The surface we are looking at belongs to HypA, a hydrogenase maturation factor from Paucidesulfovibrio. It takes in the chain's N-terminal tip, the helix that follows, and a neighboring strand. Our binder is a nanobody, numbered sequentially along its chain, as is the target. Every structure and binding change here comes from a model judging predicted interfaces, and none is measured.

The target: MHEMSLIDSILNILADERSKQNLGKITKVTLQNGKLAGVVTEALLFAWEALTPGTQFEGCEIEVRETPLILRCFSCKKEFEAESAMLAECPECGQEIGHEVVSGREFLIENVEVEDSEGEAGGDTAPTS

The starting nanobody: QVKLQESGGGLVQPGESLTLSCAVSVRLSSILEVGWYRQAPGKQREMVASIDSDGGTDYLDSVKGRFTVSRDNTKNTVKLQMNSLKPEDTAIYYCNAEDFESLRLKEYWGQGTQVTVSS

Predicted starting complex, target first:
């Protein structure tokens, strides 16, 4: 399943970043899923629940923020939300073709929340004699 | 940056076979998904077959049982075996790859290879 592979890759990316930057536990991940990204939100959530147990991501919250398709009219340059890049009538001037996709094709890791990496403060290892 | 190069297109008779190859410029084992798309004159581009990093495949209904997608990570190639070709399979075939560049999922496309099945 495409979304299973996506989540697996995301978890690997996050694990690498956590290790490289000495981050605390990752507690929440926000993904941005554009209308034209070809990715199904429900499948992402299912894959997350399947792949996180027993890992450093167990109990980590996921949020998927679906983002709209925004076109810029070829003729009048008005930006507008559309359901499709191909059959989108500009609400200002009626132009139906040639519009530029401004946003809505993206899929990305938008935000990551971590616990403080300031570990256990009680570990005083005062010099011994 | 991922670069894709298709090969193997040509002119064939109905019922014949072709094998398309897609050479990938980076380690194929690290690519999330590679797929074959096609576009016939006057039609929208459509997914024909795909294969993910785990070996899972998906096919357009009209090609199931006739086409097989496979990957060879040691040769960095993805192949599309097309059997029992029909005139309606005539199209430009494109290789497509998806992978993360930093935190953003990216798509990469080849330039396409023409497949023509005579009528």
């Amino acid at each position: 399943m495409h979304e299973m592979s996506l989540i697996d890759s995301i978890l690997n990316i996050l694990a690498d970043e956590r290790s490289k930057q000495n981050l605390g536990k990752i507690t929440k991940v926000t993904l941005q899923n554009g209308k034209l990204a070809g990715v199904v939100t429900e499948a992402l959530l299912f894959a997350w629940e399947a792949l996180t147990p027993g890992t450093q991501f167990e109990g980590c919250e996921i949020e998927v923020r679906e983002t709209p398709l925004i076109l810029r009219c070829f003729s009048c340059k008005k930006e507008f939300e559309a359901e499709s890049a191909m059959l989108a009538e500009c609400p200002e001037c009626g132009q139906e073709i040639g519009h530029e996709v401004v946003s809505g094709r993206e899929f990305l890791i938008e935000n990551v929340e971590v616990e403080d990496s300031e570990g256990e403060a009680g570990g005083d290892t005062a010099p011994t004699s | 940056q991922v670069k894709l190069q298709e090969s193997g297109g040509g002119l064939v008779q109905p019922g014949e076979s072709l094998t398309l190859s897609c050479a990938v410029s980076v380690r194929l084992s690290s690519i999330l998904e590679v797929g074959w798309y096609r576009q016939a004159p006057g039609k929208q581009r459509e997914m024909v077959a795909s294969i993910d990093s785990d070996g899972g495949t998906d096919y357009l209904d009209s090609v199931k049982g006739r086409f097989t997608v496979s990957r060879d990570n040691t040769k960095n190639t993805v192949k599309l075996q097309m059997n029992s070709l029909k005139p309606e399979d005539t199209a430009i075939y494109y290789c497509n790859a998806e992978d993360f560049e930093s935190l953003r999922l990216k798509e990469y496309w080849g330039q396409g290879t023409q497949v023509t099945v005579s009528s």

At the outset, the binder's L32, in CDR1, rests against the target helix, while its E33 and E98 hydrogen-bond to target H2. In CDR3, F100 lies across helix and strand, and L103 and L105 make backbone hydrogen bonds to target I109 and F107. Each variant is compared with its parent, the best design so far.

## Variant 1

We begin with S53D and D54S in CDR2, plus F100D and L105F in CDR3. The variant underperforms badly in silico, with no reliable pose. In the parent, positions 53 and 54 only graze target S5, but F100 covers target L6, S9, I10, I13 and F107, and L105 shares L6 and F107. A charge on that greasy patch is a likely culprit, though four simultaneous changes prevent a verdict.

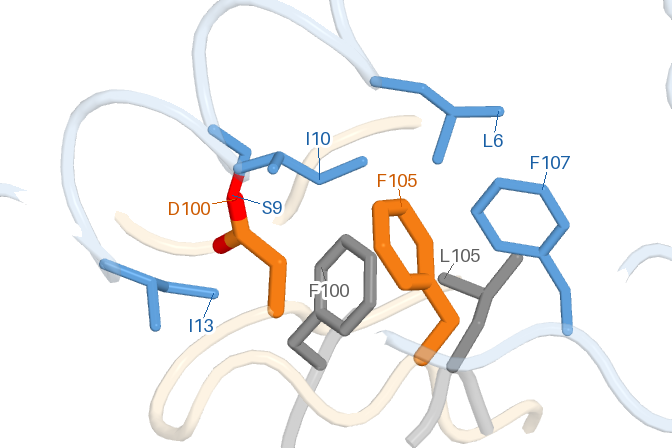
L105F and F100D, laid onto the parent's pose, by target L6, I10, I13 and F107, with old side chains gray, new ones orange and target residues blue. Throughout, dashed lines are the polar contacts of just the one model drawn; only those that persist from model to model count as bonds in the text.

## Variant 2

D54L and G56S, both in CDR2, are predicted to improve binding. Where aspartate grazed target S5, leucine packs against M4 and S5, plausibly burying more nonpolar surface. S56 merely brushes target H2. That histidine's hydrogen bond passes from binder E33 and E98 to D52, and binder L32 trades target S9 for M1. This becomes the parent.

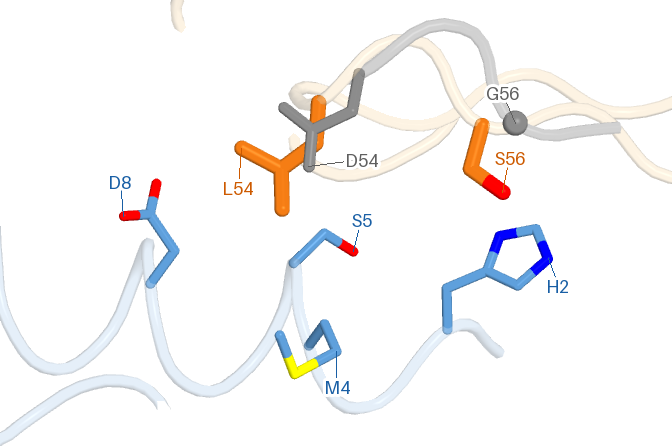
D54L and G56S with target H2, M4, S5 and D8.

## Variant 3

With L32F in CDR1 and L105F in CDR3, predicted affinity is far lower. The model cannot place the binder convincingly. Both leucines touched target L6, so two rigid rings may crowd that spot.

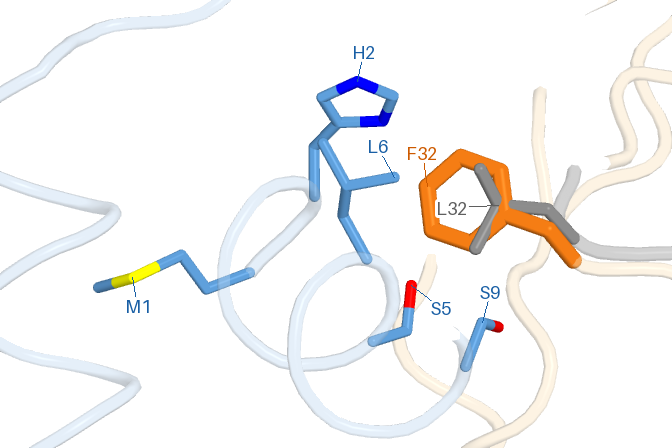
L32F with target M1, S5 and L6.

## Variant 4

S56N in CDR2 and L105W in CDR3 are predicted to destabilize the complex severely, leaving no trustworthy pose. Since S56 hardly touched the target, suspicion falls on tryptophan, which may not fit where leucine nestled against target L6 and F107.

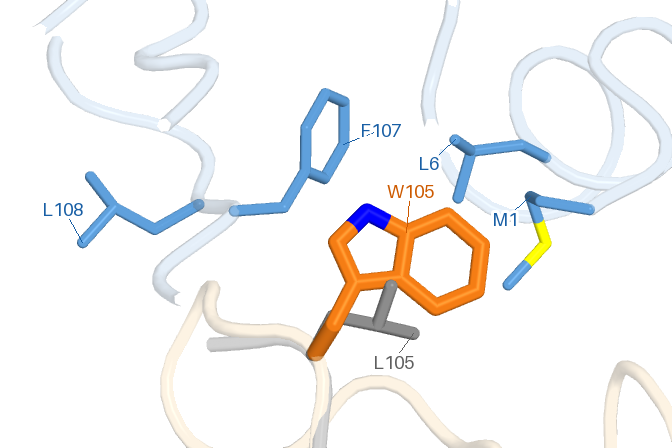
L105W, laid onto the parent's pose, with target L6 and F107.

## Variant 5

Next come D52S and S53Q in CDR2, with F100A and R104V in CDR3. Predicted binding is greatly impaired, and no dependable pose emerges. D52 had hydrogen-bonded to target H2 and S5, and R104 had leaned on L108. Alanine also cannot cover what F100 covered, so several losses may add up.

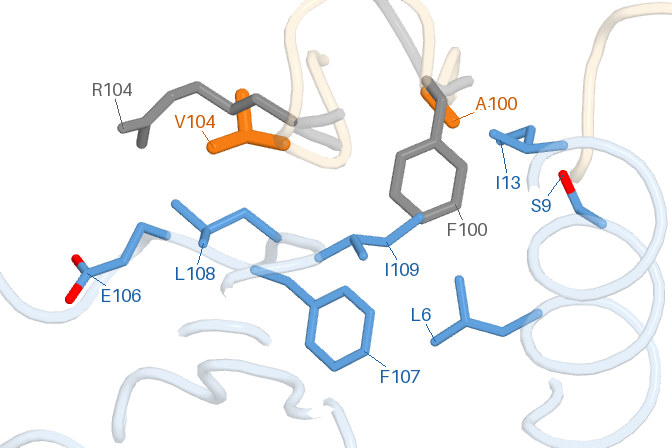
F100A and R104V, laid onto the parent's pose, with target L6, I13, F107 and L108.

## Variant 6

Pair E33D in CDR1 with F100Q in CDR3, and the variant falls far behind in silico. Its position on the target is uncertain. E33 only skimmed target M1 and H2, so the likelier cause is a polar amide replacing the ring on the hydrophobic patch.

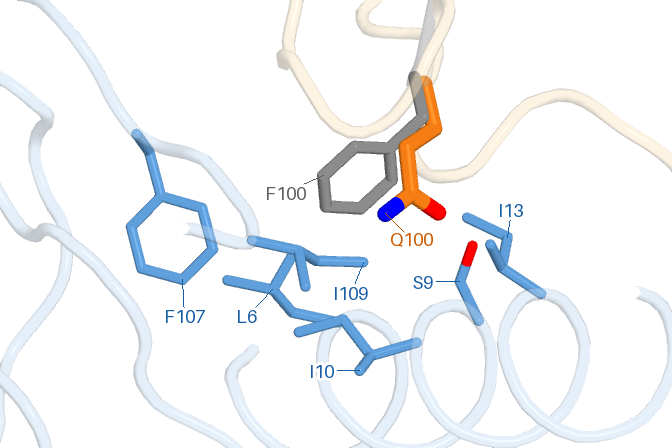
F100Q, laid onto the parent's pose, with target L6, I10, I13 and F107.

## Variant 7

S56I in CDR2 with L105F in CDR3 gives much lower predicted affinity and no credible pose. Once more a peripheral change accompanies a ring at 105, strengthening the suspicion that space beside target L6 and F107 is limited.

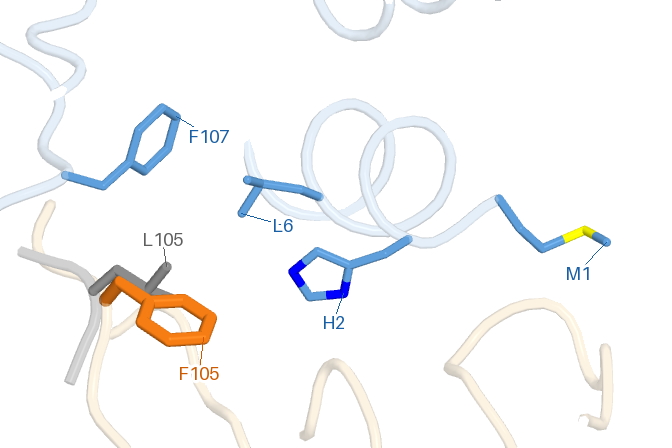
L105F with target L6 and F107.

## Variant 8

S50H in CDR2 and R104G in CDR3 are predicted to impair binding sharply, and the model settles on no pose. S50 had no consistent target contact, while R104 lay against target L108. Histidine might crowd the binder's own loops, or glycine might loosen CDR3 between its backbone bonds; the contacts cannot tell us.

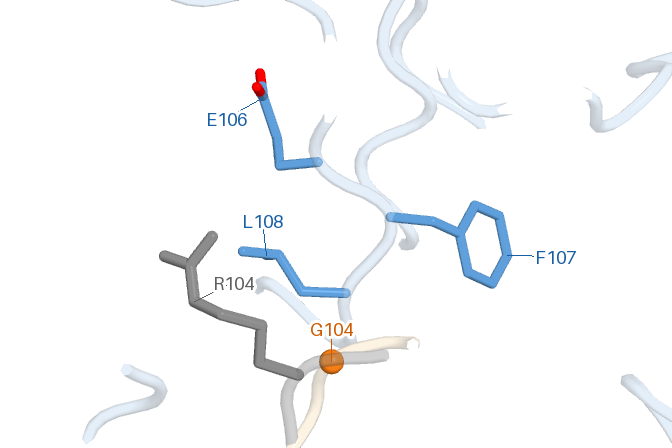
R104G with target E106, F107 and L108.

## Variant 9

S102G and R104A, both in CDR3, leave predicted affinity essentially unchanged. Position 102 still just brushes target I13, and A104 keeps only a light touch on F107 and L108. Arginine's charge and length therefore seem dispensable. We keep the parent.

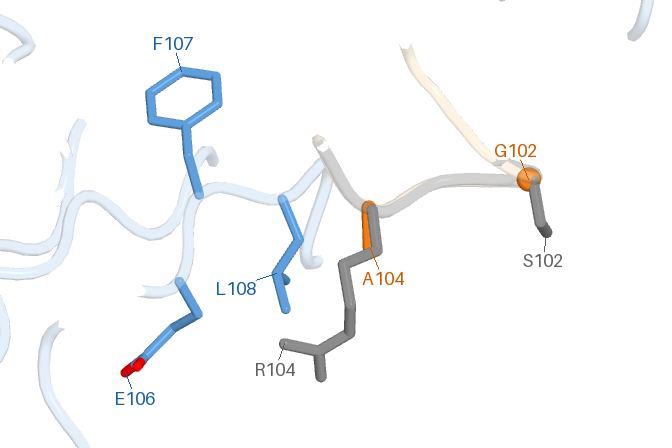
R104A and S102G with target F107 and L108.

## Variant 10

L32Y in CDR1 and S102T in CDR3 underperform by a wide margin in silico. Here we have a pose to inspect. Tyrosine keeps target S5 and L6 and hydrogen-bonds to the backbone of H2, but gives up M1. T102 loses its faint touch on target I13, and binder L105 comes off target L6. Perhaps the ring disturbs neighboring packing more than its new bond repays.

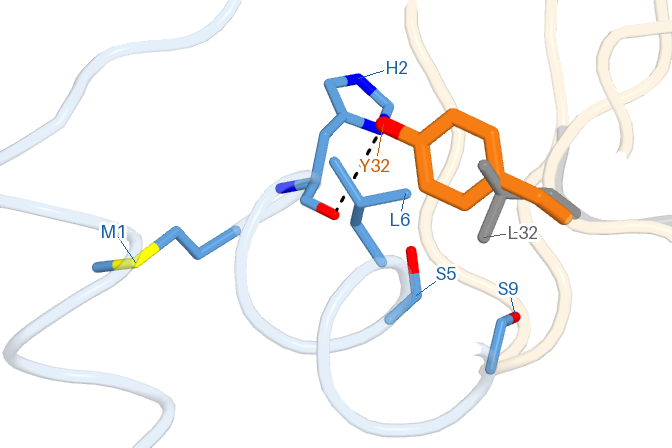
L32Y with target M1, H2, S5 and L6.

## Variant 11

Now take E33Y in CDR1, S53H and L54I in CDR2, and L105Q in CDR3. The predicted complex is strongly destabilized, without a reliable pose. Glutamine would bring polarity to target L6 and F107, and isoleucine could alter the fit against M4 and S5. We cannot separate these from the added rings.

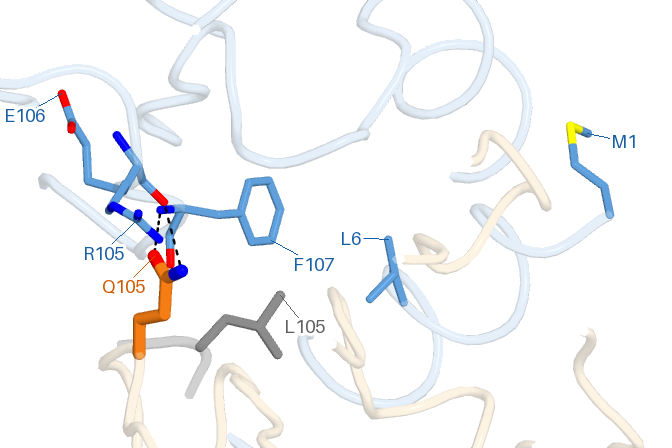
L105Q with target L6 and F107.

## Variant 12

For L54R in CDR2 and L103I in CDR3, predicted affinity is lower. Arginine retains target M4 and S5 and adds a salt bridge to D8, while isoleucine preserves both contact and backbone bond with I109. However, binder L32 and E98 leave target M1, and D52 loses its bond to H2. An exposed salt bridge may be too little compensation.

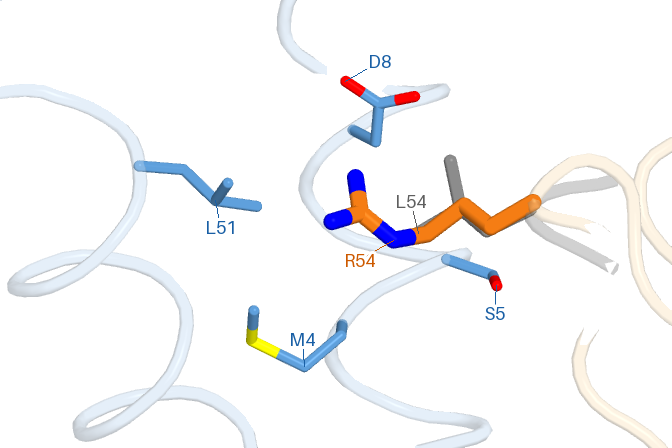
L54R with target M4, S5 and D8.

## Variant 13

L32V and E33D in CDR1, with L103F and R104E in CDR3, outperform the parent in silico. F103 keeps the backbone bond and packing with target I109, and extends to I13, E17 and the tail residues P127 to S129. That broader coverage may explain the gain, though nothing isolates it.

V32 gives up target M1, keeps S5 and L6, and adds a backbone bond to S5. E104 still rests on target L108, D33 skims H2, and binder E98 takes over the H2 bond from D52. All four substitutions carry forward.

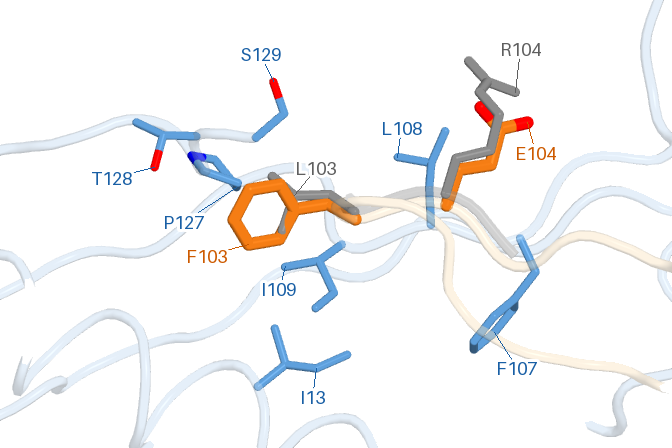
L103F and R104E with target I13, L108, I109 and P127 to S129.

## Variant 14

V32L and D33N in CDR1, D52Y in CDR2 and L105M in CDR3 are predicted to impair binding. Position 32 loses its backbone bond to target S5, N33 makes no lasting contact, and position 52 shifts from S5 to H2. Methionine holds target F107 but lets go of L6, suggesting that shape matters at 105 as well as hydrophobicity.

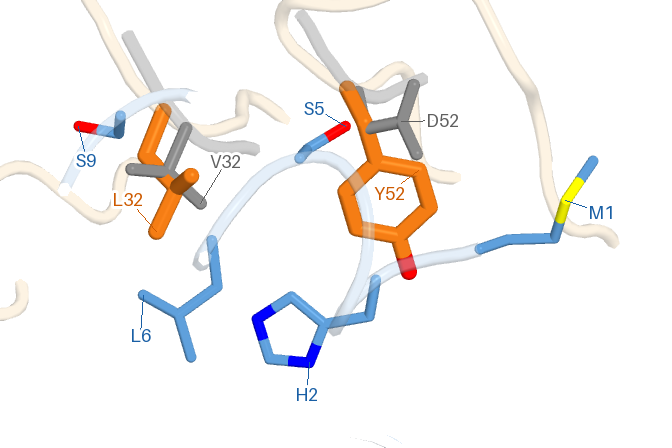
V32L and D52Y with target H2, S5 and L6.

## Variant 15

With D33Y in CDR1 and L105F in CDR3, the variant underperforms heavily in silico and cannot be placed with confidence. D33 barely reached target H2, whereas L105 packed against L6 and F107. Every ring tried at 105 has met this outcome, though always alongside other substitutions.

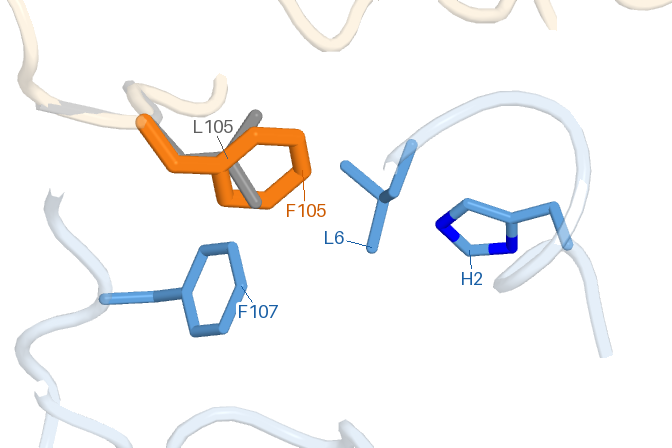
L105F with target H2, L6 and F107.

## Variant 16

I31V in CDR1 and E98H in CDR3 are predicted to stabilize the complex. Position 31 has no steady target contact before or after. H98 exchanges glutamate's bond to target H2 for packing on M1, and binder D52 regains its H2 bond, while V32 loses target S5. Engaging both terminal residues may outweigh that loss. Both substitutions are kept.

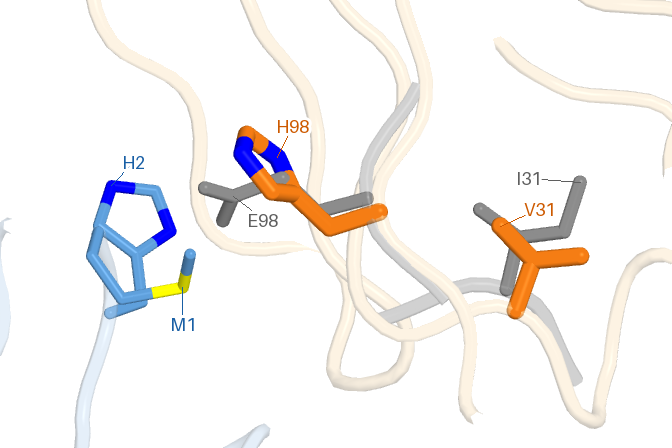
E98H and I31V with target M1 and H2.

## What this surface asks for

Variant 16 is the best overall, with a confidently modelled interface and far higher predicted affinity than the start. It carries I31V, L32V, E33D, D54L, G56S, E98H, L103F and R104E.

Its sequence: QVKLQESGGGLVQPGESLTLSCAVSVRLSSVVDVGWYRQAPGKQREMVASIDSLGSTDYLDSVKGRFTVSRDNTKNTVKLQMNSLKPEDTAIYYCNAHDFESFELKEYWGQGTQVTVSS

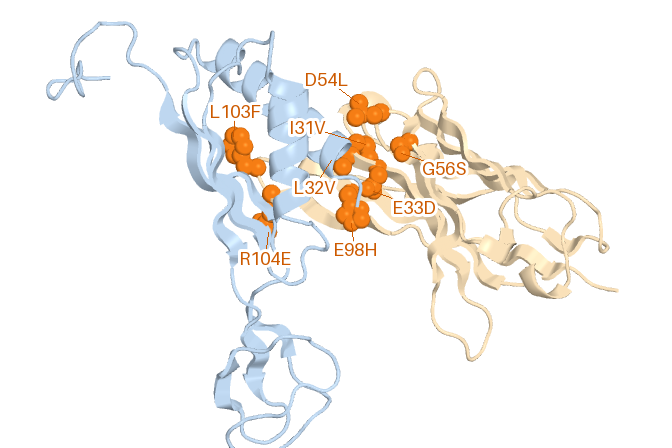
The whole final complex, with target pale blue, binder pale orange, and side chains that differ from the start as orange spheres.

The predictions favor a hydrophobic CDR3 bridging helix and strand: phenylalanine at 100 over target L6, I10, I13 and F107, phenylalanine at 103 against I13, E17 and I109, and leucine at 105 against L6 and F107. Backbone bonds from 103 and 105 secure the strand, while 104 tolerates alanine or glutamate.

Toward the target's N-terminus, they favor a compact aliphatic residue at binder position 32, leucine at 54 against target M4, S5 and D8, and histidine at 98 against M1. Binder aspartates 52 and 58 supply hydrogen bonds to target H2.

They disfavor small or polar residues at 100, rings at 32 or 105, glutamine or methionine at 105, and trading contacts with the target's tip for a salt bridge to its D8. Because every variant combines substitutions, each single-position preference remains an inference.